# Nanobody recognition of a Pseudovibrio UPF0235 protein

An arginine on a β-strand marks the binding site on the UPF0235 protein PsAD26_00092 from Pseudovibrio, offering a binder both a positive charge and a long side chain to lie against. No experimental measurements were used, so all structures and binding effects described here are computational predictions.

Target sequence: MAEQERPWKLQADGILITVRLTPRSSKDQVEKIGEQSDSRPLVLARVRAVPEKGAANKAVANLFAKVLSVPKSSAEVIAGSTARIKTLRVYGEPQELQKRLEDHLS

Starting nanobody: EVQLVESGGGLVQPGGSLTLSCAASGFTFEDYPMAWYRQAPGKKRELVAGIIGKDPTTYMDSVKGRFTISRDNAKNSVYLQMNSLRAEDTAVYYCAALEFFFGWSPSDMNYWGQGTLVTVSS

Here is the predicted structure of the unmutated complex.
Amino acid sequence: MAEQERPWKLQADGILITVRLTPRSSKDQVEKIGEQSDSRPLVLARVRAVPEKGAANKAVANLFAKVLSVPKSSAEVIAGSTARIKTLRVYGEPQELQKRLEDHLS
Amino acid sequence: EVQLVESGGGLVQPGGSLTLSCAASGFTFEDYPMAWYRQAPGKKRELVAGIIGKDPTTYMDSVKGRFTISRDNAKNSVYLQMNSLRAEDTAVYYCAALEFFFGWSPSDMNYWGQGTLVTVSS
């Protein structure tokens, strides 16, 4: 069985997640694993927030904090602030965060 | 146009120190993960260190404890502090940036600098 590249990387103090964000949506939702044109996986998410002045970044961080059952202060966009593909950092126990994320996406 | 310009390479004796700098332009610097790679003659280009946000996220095993990656977003610059240099650290060092973090393989990088030569020799 080939090793599937995951849209997240475990860290000692949490998890890094690669997210493709659709802003100005009708809902706030962590949807599923999708792919970009070279088949590399990313987590698809949508938020109601507009993509201005950091509003979409704050909204997606808060959304993932909710899904992963951690405080809002534990989640942050750390790269891709002006792009739709973003790197999100979530602090917490890495194996538990991965399990919660996998359970949500399944 | 994105440009990455390395500086600070040179000849140094074993046990010595150097600081490499990479000045970036043409993009919103703070949005981009940055890395240092190196390539010795006849070898593959290999990751030395990577930094996504404020804090270093990875180092190759042979440089842990000796090298430090850092960035200064106000100066649009990334640095590599190299201490306790060894002959095997001799290589051309490249600054690299990526738009989207999928990993630290050379094929993940979107932009490369021209490189700066570091020679560690007696």

Residues were numbered sequentially along each chain, not by an antibody scheme. In the starting model, this arginine, target Arg40, formed a salt bridge with binder Asp108 in CDR3. CDR1 met the target loop from Gly80 to Thr82, and CDR2 lay against target Ile78 and Thr87. Each round tested one binder substitution against the reference, the best design up to that point.

## CDR2 and CDR1 around target Ile78 and Ala79

In round 1, the CDR2 substitution Ile52Ala was inferior by the score. Isoleucine had rested against target Ile78 and Thr87, whereas the alanine variant could not be placed reliably. A methyl group was probably too small to cover this largely nonpolar patch.

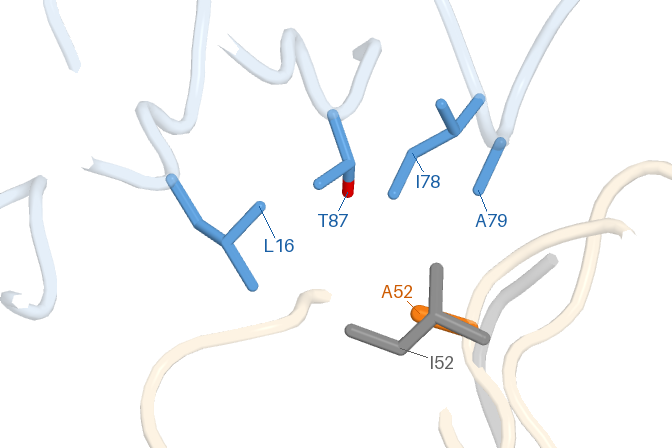
Ile52Ala near target Leu16, Ile78, Ala79 and Thr87, with the old side chain gray, the new one orange and target residues blue. In every panel, a dashed line is a polar contact in that particular model; the text counts only contacts that most of the models share.

Round 2 tested Thr57Ala, also in CDR2, and the predicted effect was negative. Threonine had only grazed target Gln11, and the variant had no dependable binding geometry. So marginal a contact did not explain the loss.

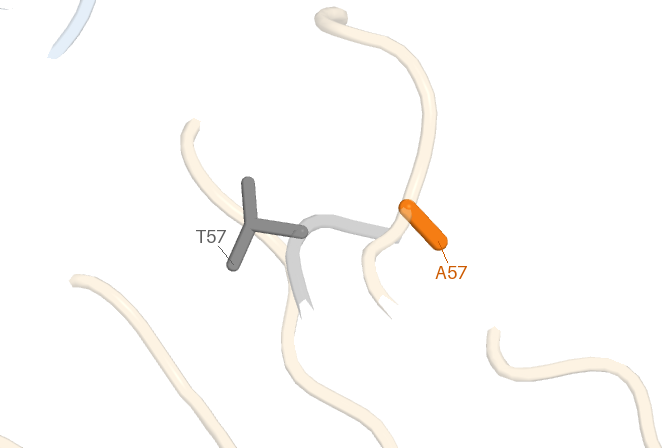
Thr57Ala, with no target residue near enough to be drawn.

Ile52Pro, in round 3, was predicted to diminish binding greatly. No trustworthy arrangement replaced the isoleucine's packing against target Ile78 and Thr87. Proline has less reach and constrains the backbone, either of which may have disturbed the fit.

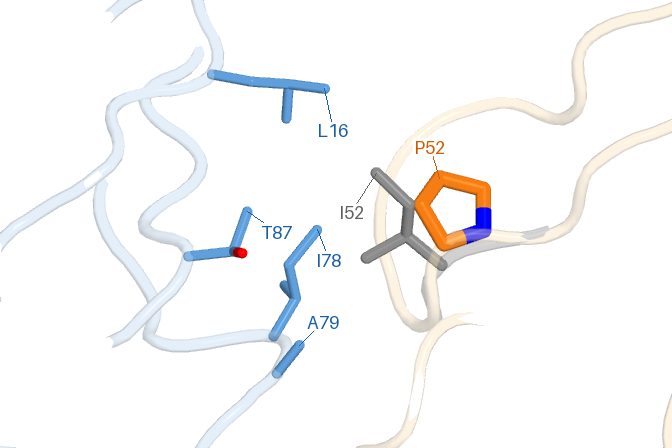
Ile52Pro laid onto the earlier design's pose, beside target Leu16, Ile78, Ala79 and Thr87.

In round 4, Pro33Leu in CDR1 was expected to hurt. Proline had touched target Ala79, but the position of the leucine variant was uncertain. The longer, branched side chain may have crowded this part of the interface. The starting design remained the reference.

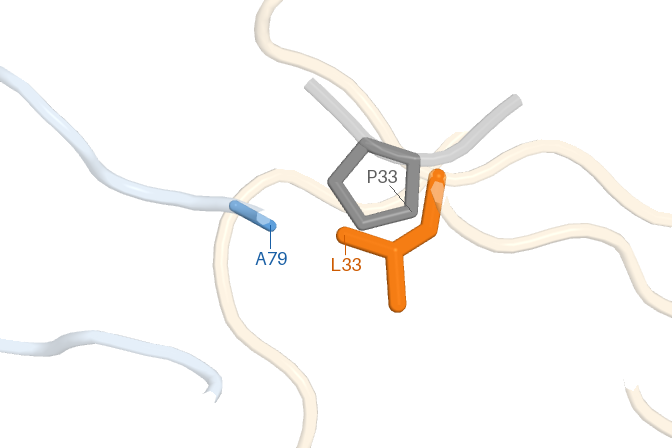
Pro33Leu beside target Ala79.

## CDR3 and the target strands

Round 5 introduced Phe100His in CDR3, which was superior by the score and was carried forward. Both rings packed against target Ile85, while neighbouring binder Phe101 gained contact with target Leu16. The smaller, more polar ring may have let the loop settle more favorably.

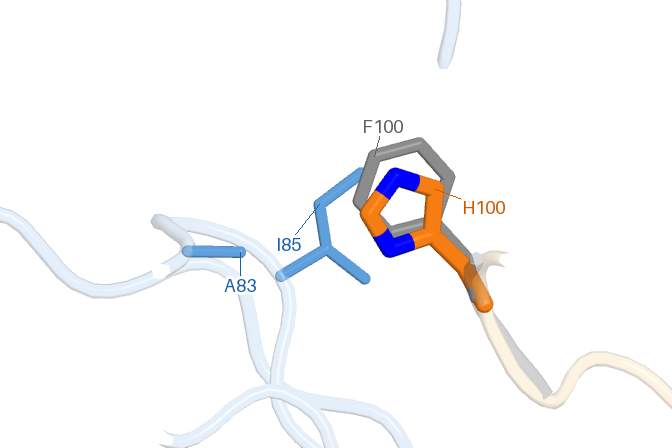
Phe100His with target Ala83 and Ile85.

The predicted effect of Ile52Gln in round 6 was strongly negative. The CDR2 contacts with target Ile78 and Thr87 gave way to a complex that could not be modelled with confidence. A flexible side chain ending in a polar amide presumably suited this surface less than a compact hydrocarbon did.

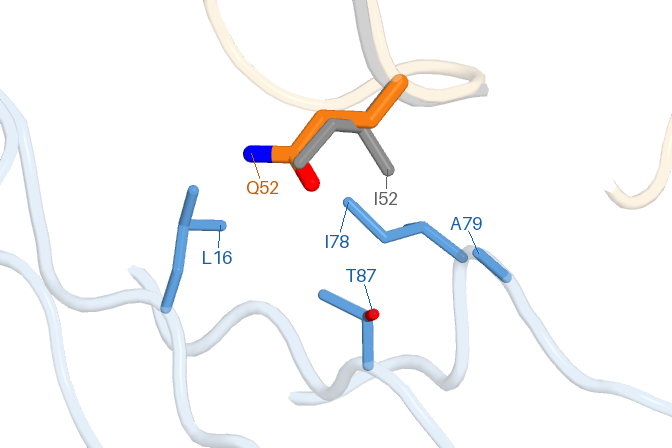
Ile52Gln superimposed on the earlier design's pose, near target Leu16, Ile78, Ala79 and Thr87.

Phe102Tyr, the CDR3 substitution of round 7, was predicted to boost binding and entered the reference. Phenylalanine had lain against target Thr18, Gln36, Arg40 and Leu42. Tyrosine kept the contacts with Thr18 and Arg40, packed against target Pro41 and hydrogen-bonded to its backbone, while its own backbone bonded to target Lys9. The added hydroxyl probably anchored the ring. Elsewhere, binder Asp31 shifted its packing from target Ser81 to Thr82.

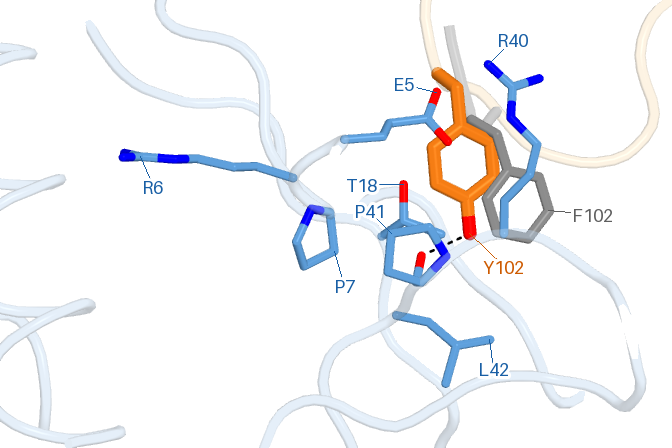
Phe102Tyr among target residues including Thr18, Arg40, Pro41 and Leu42.

In round 8, Pro33Ala was expected to help, and it was retained. Alanine gave up the contact with target Ala79 and found no consistent partner. However, binder Gly53 gained a backbone-to-backbone hydrogen bond with target Ile78, and binder Asp108 no longer sat near the like charge of target Glu5. Together with the leucine result, this suggested that a small residue here allowed CDR2 to approach the strand more closely.

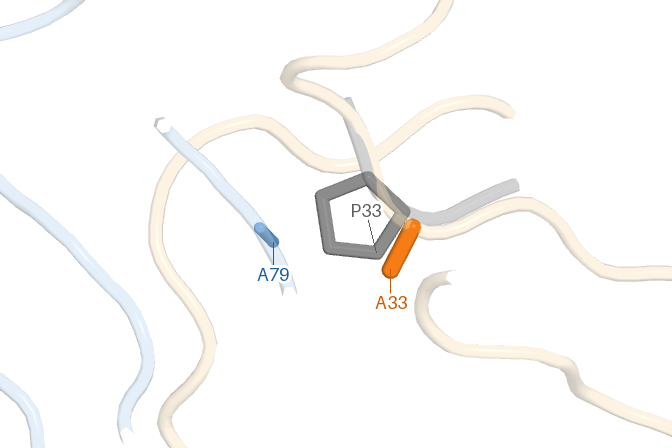
Pro33Ala next to target Ala79.

Pro56Tyr in CDR2 left predicted binding essentially unchanged in round 9 and was not adopted. Proline had made no lasting contact, whereas tyrosine reached target Leu16, Ile78 and Arg89. Binder Phe101 also gained packing against target Thr87, and binder Tyr102 a hydrogen bond to target Gln36. Why the broader interface brought no advantage was unclear.

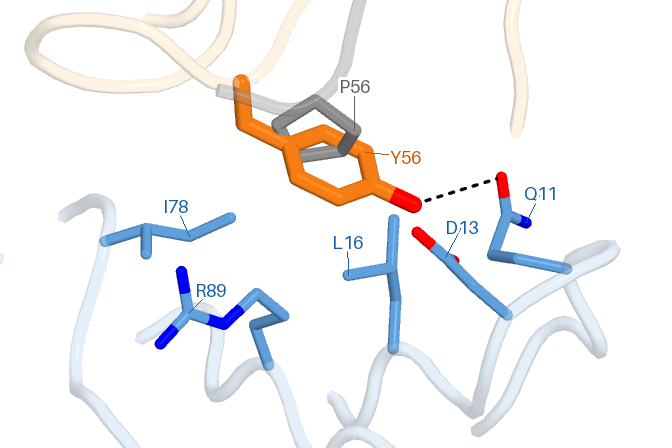
Pro56Tyr with target Gln11, Asp13, Leu16, Ile78 and Arg89.

Round 10 restored phenylalanine through Tyr102Phe, a variant far inferior by the score. The ring still lay against target Thr18 and Arg40, with Leu42 replacing Pro41, but the hydrogen bonds to target Lys9 and Pro41 disappeared. Binder Glu30 also lost its bond to target Ser81, although binder Ile52 regained contact with target Thr87. The reversal supported a role for the hydroxyl, and tyrosine stayed.

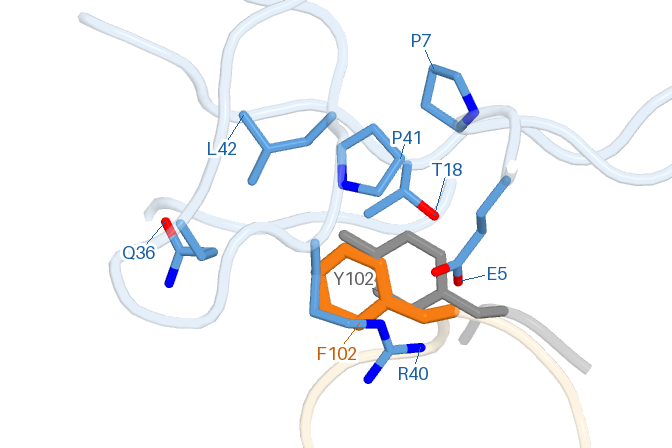
Tyr102Phe among target residues including Thr18, Gln36, Arg40, Pro41 and Leu42.

## The target's Gly80 loop and flanking strands

In round 11, Glu30Asp in CDR1 was predicted to diminish binding. Glutamate had formed a salt bridge with target Lys53, hydrogen-bonded to Ser81 and leaned on Thr82, while aspartate merely brushed target Gly80. With the charge preserved, the likely cause was the shorter reach.

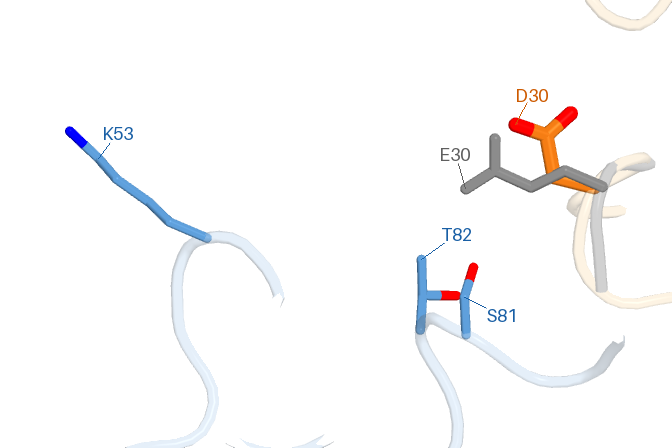
Glu30Asp with target Lys53, Ser81 and Thr82.

Gly53Phe, tested in CDR2 in round 12, was expected to hurt considerably. Packing against target Ile78 replaced the backbone hydrogen bond to that residue, and binder Phe101 lost contact with target Lys9. The ring may have held the backbones apart, or the loop may have needed glycine's conformational freedom.

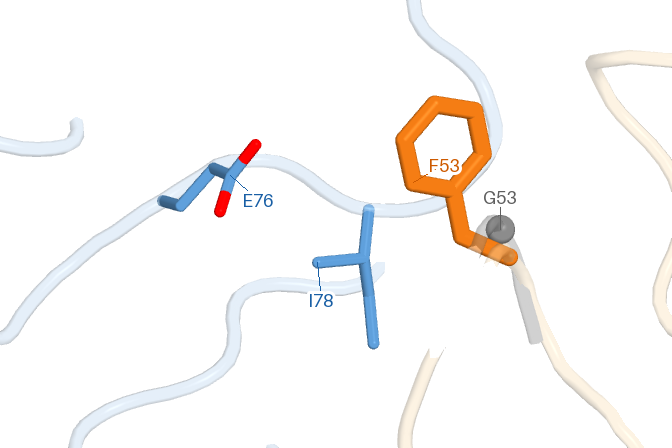
Gly53Phe beside target Glu76 and Ile78.

For His100Leu in round 13, the predicted effect was large and negative. Leucine touched target Ile85 as histidine had, so the contacts did not account for the difference. Histidine's flat shape or polarity may have mattered.

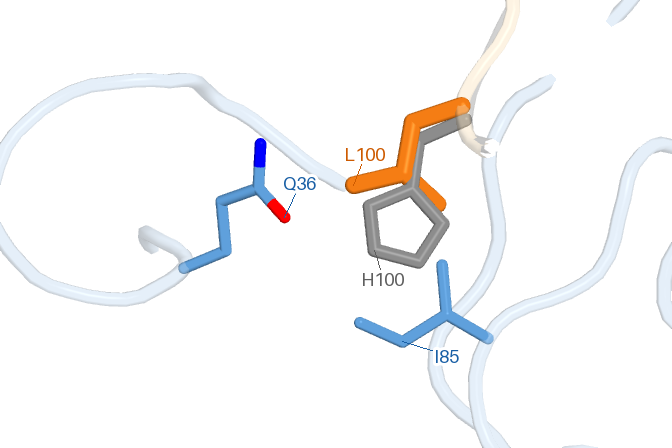
His100Leu with target Gln36 and Ile85.

Round 14 tested Asp31His in CDR1, which was predicted to diminish binding sharply. Aspartate had paired its backbone with that of target Gly80 and hydrogen-bonded to the backbones of Ser81 and Thr82. Histidine lost these bonds, keeping only the packing against Gly80 and Thr82 and a bond to the Thr82 side chain. The bonds from binder Glu30 to target Ser81 and from binder Gly53 to target Ile78 also vanished. A compact carboxylate probably matched the loop's backbone amides better than an imidazole could.

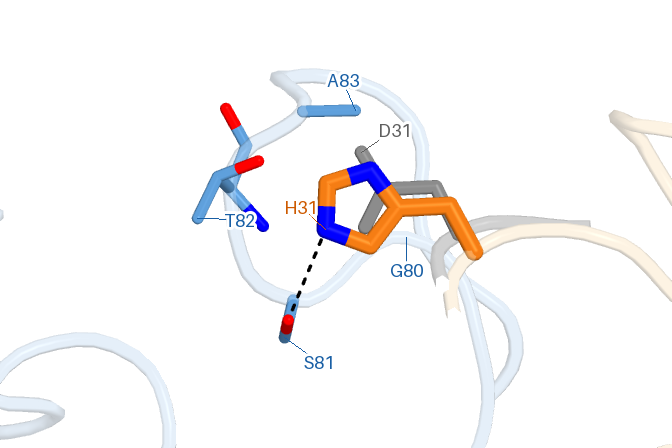
Asp31His beside target Gly80, Ser81, Thr82 and Ala83.

By the score, Ile52Trp in round 15 was markedly inferior. Isoleucine had contacted target Ile78 in the reference, and the tryptophan variant could not be positioned with any certainty. Alongside alanine, proline and glutamine, this bulky replacement suggested that size and shape mattered as well as hydrophobicity.

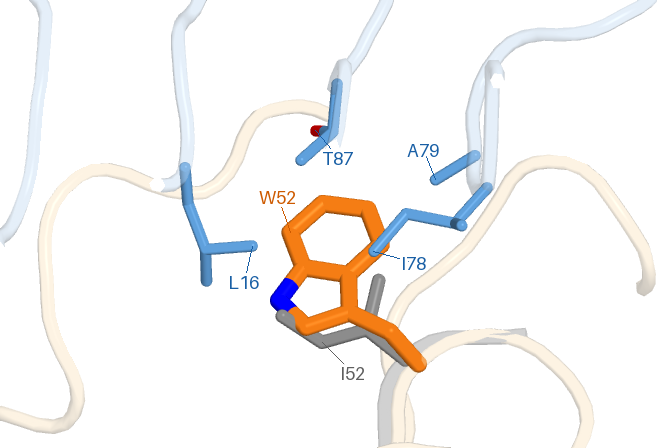
Ile52Trp overlaid on the earlier design's pose, with target Leu16, Ile78, Ala79 and Thr87.

In round 16, His100Tyr was expected to hurt substantially. Tyrosine kept the contact with target Ile85 and extended to Gln36. Binder Tyr102 gained contact with target Glu5, while binder Phe101 lost its contact with target Lys9. The larger ring may have displaced the neighbouring CDR3 residues.

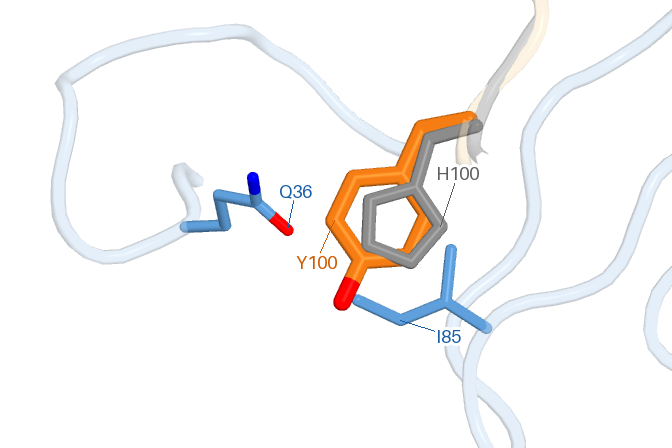
His100Tyr with target Gln36 and Ile85.

## The interface as a whole

The best design combined Pro33Ala, Phe100His and Phe102Tyr. It was far superior to the start by the score, and its interface was predicted with confidence.

Final nanobody: EVQLVESGGGLVQPGGSLTLSCAASGFTFEDYAMAWYRQAPGKKRELVAGIIGKDPTTYMDSVKGRFTISRDNAKNSVYLQMNSLRAEDTAVYYCAALEHFYGWSPSDMNYWGQGTLVTVSS

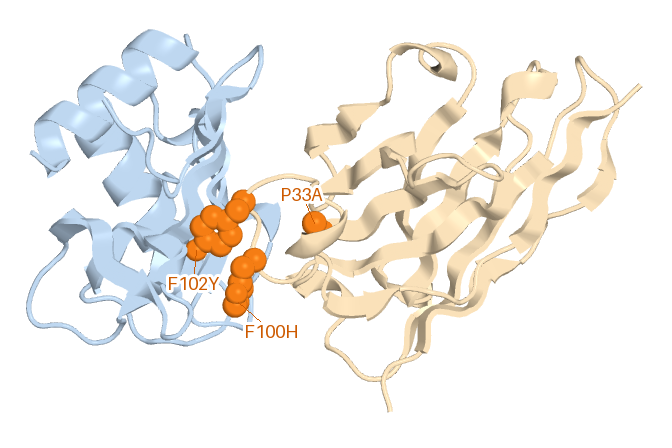
The whole final complex, with the target pale blue, the binder pale orange and side chains that differ from the start as orange spheres.

The predictions favored a binder with acidic CDR1 residues of specific lengths: Glu30 to reach target Lys53, and Asp31 to engage the target loop from Gly80 to Thr82. Near target Ile78, they favored a small Ala33, a branched, nonpolar Ile52 and a Gly53 free to pair with the target backbone, with Thr57 retained for reasons the contacts left open. In CDR3, they favored His100 against target Ile85, Tyr102 bonded to target Lys9 and Pro41, and a binding mode in which Phe101 lay on target Lys9 and Leu16 and Asp108 paired with target Arg40, although Phe101 and Asp108 were never varied.

The predictions argued against added bulk at binder positions 31, 33, 52 and 53, a small or polar residue at 52, a shorter acid at 30, larger or more hydrophobic residues at 100, and loss of the hydroxyl at 102. Overall, they favored close fit and hydrogen bonds to the target backbone over additional contact surface.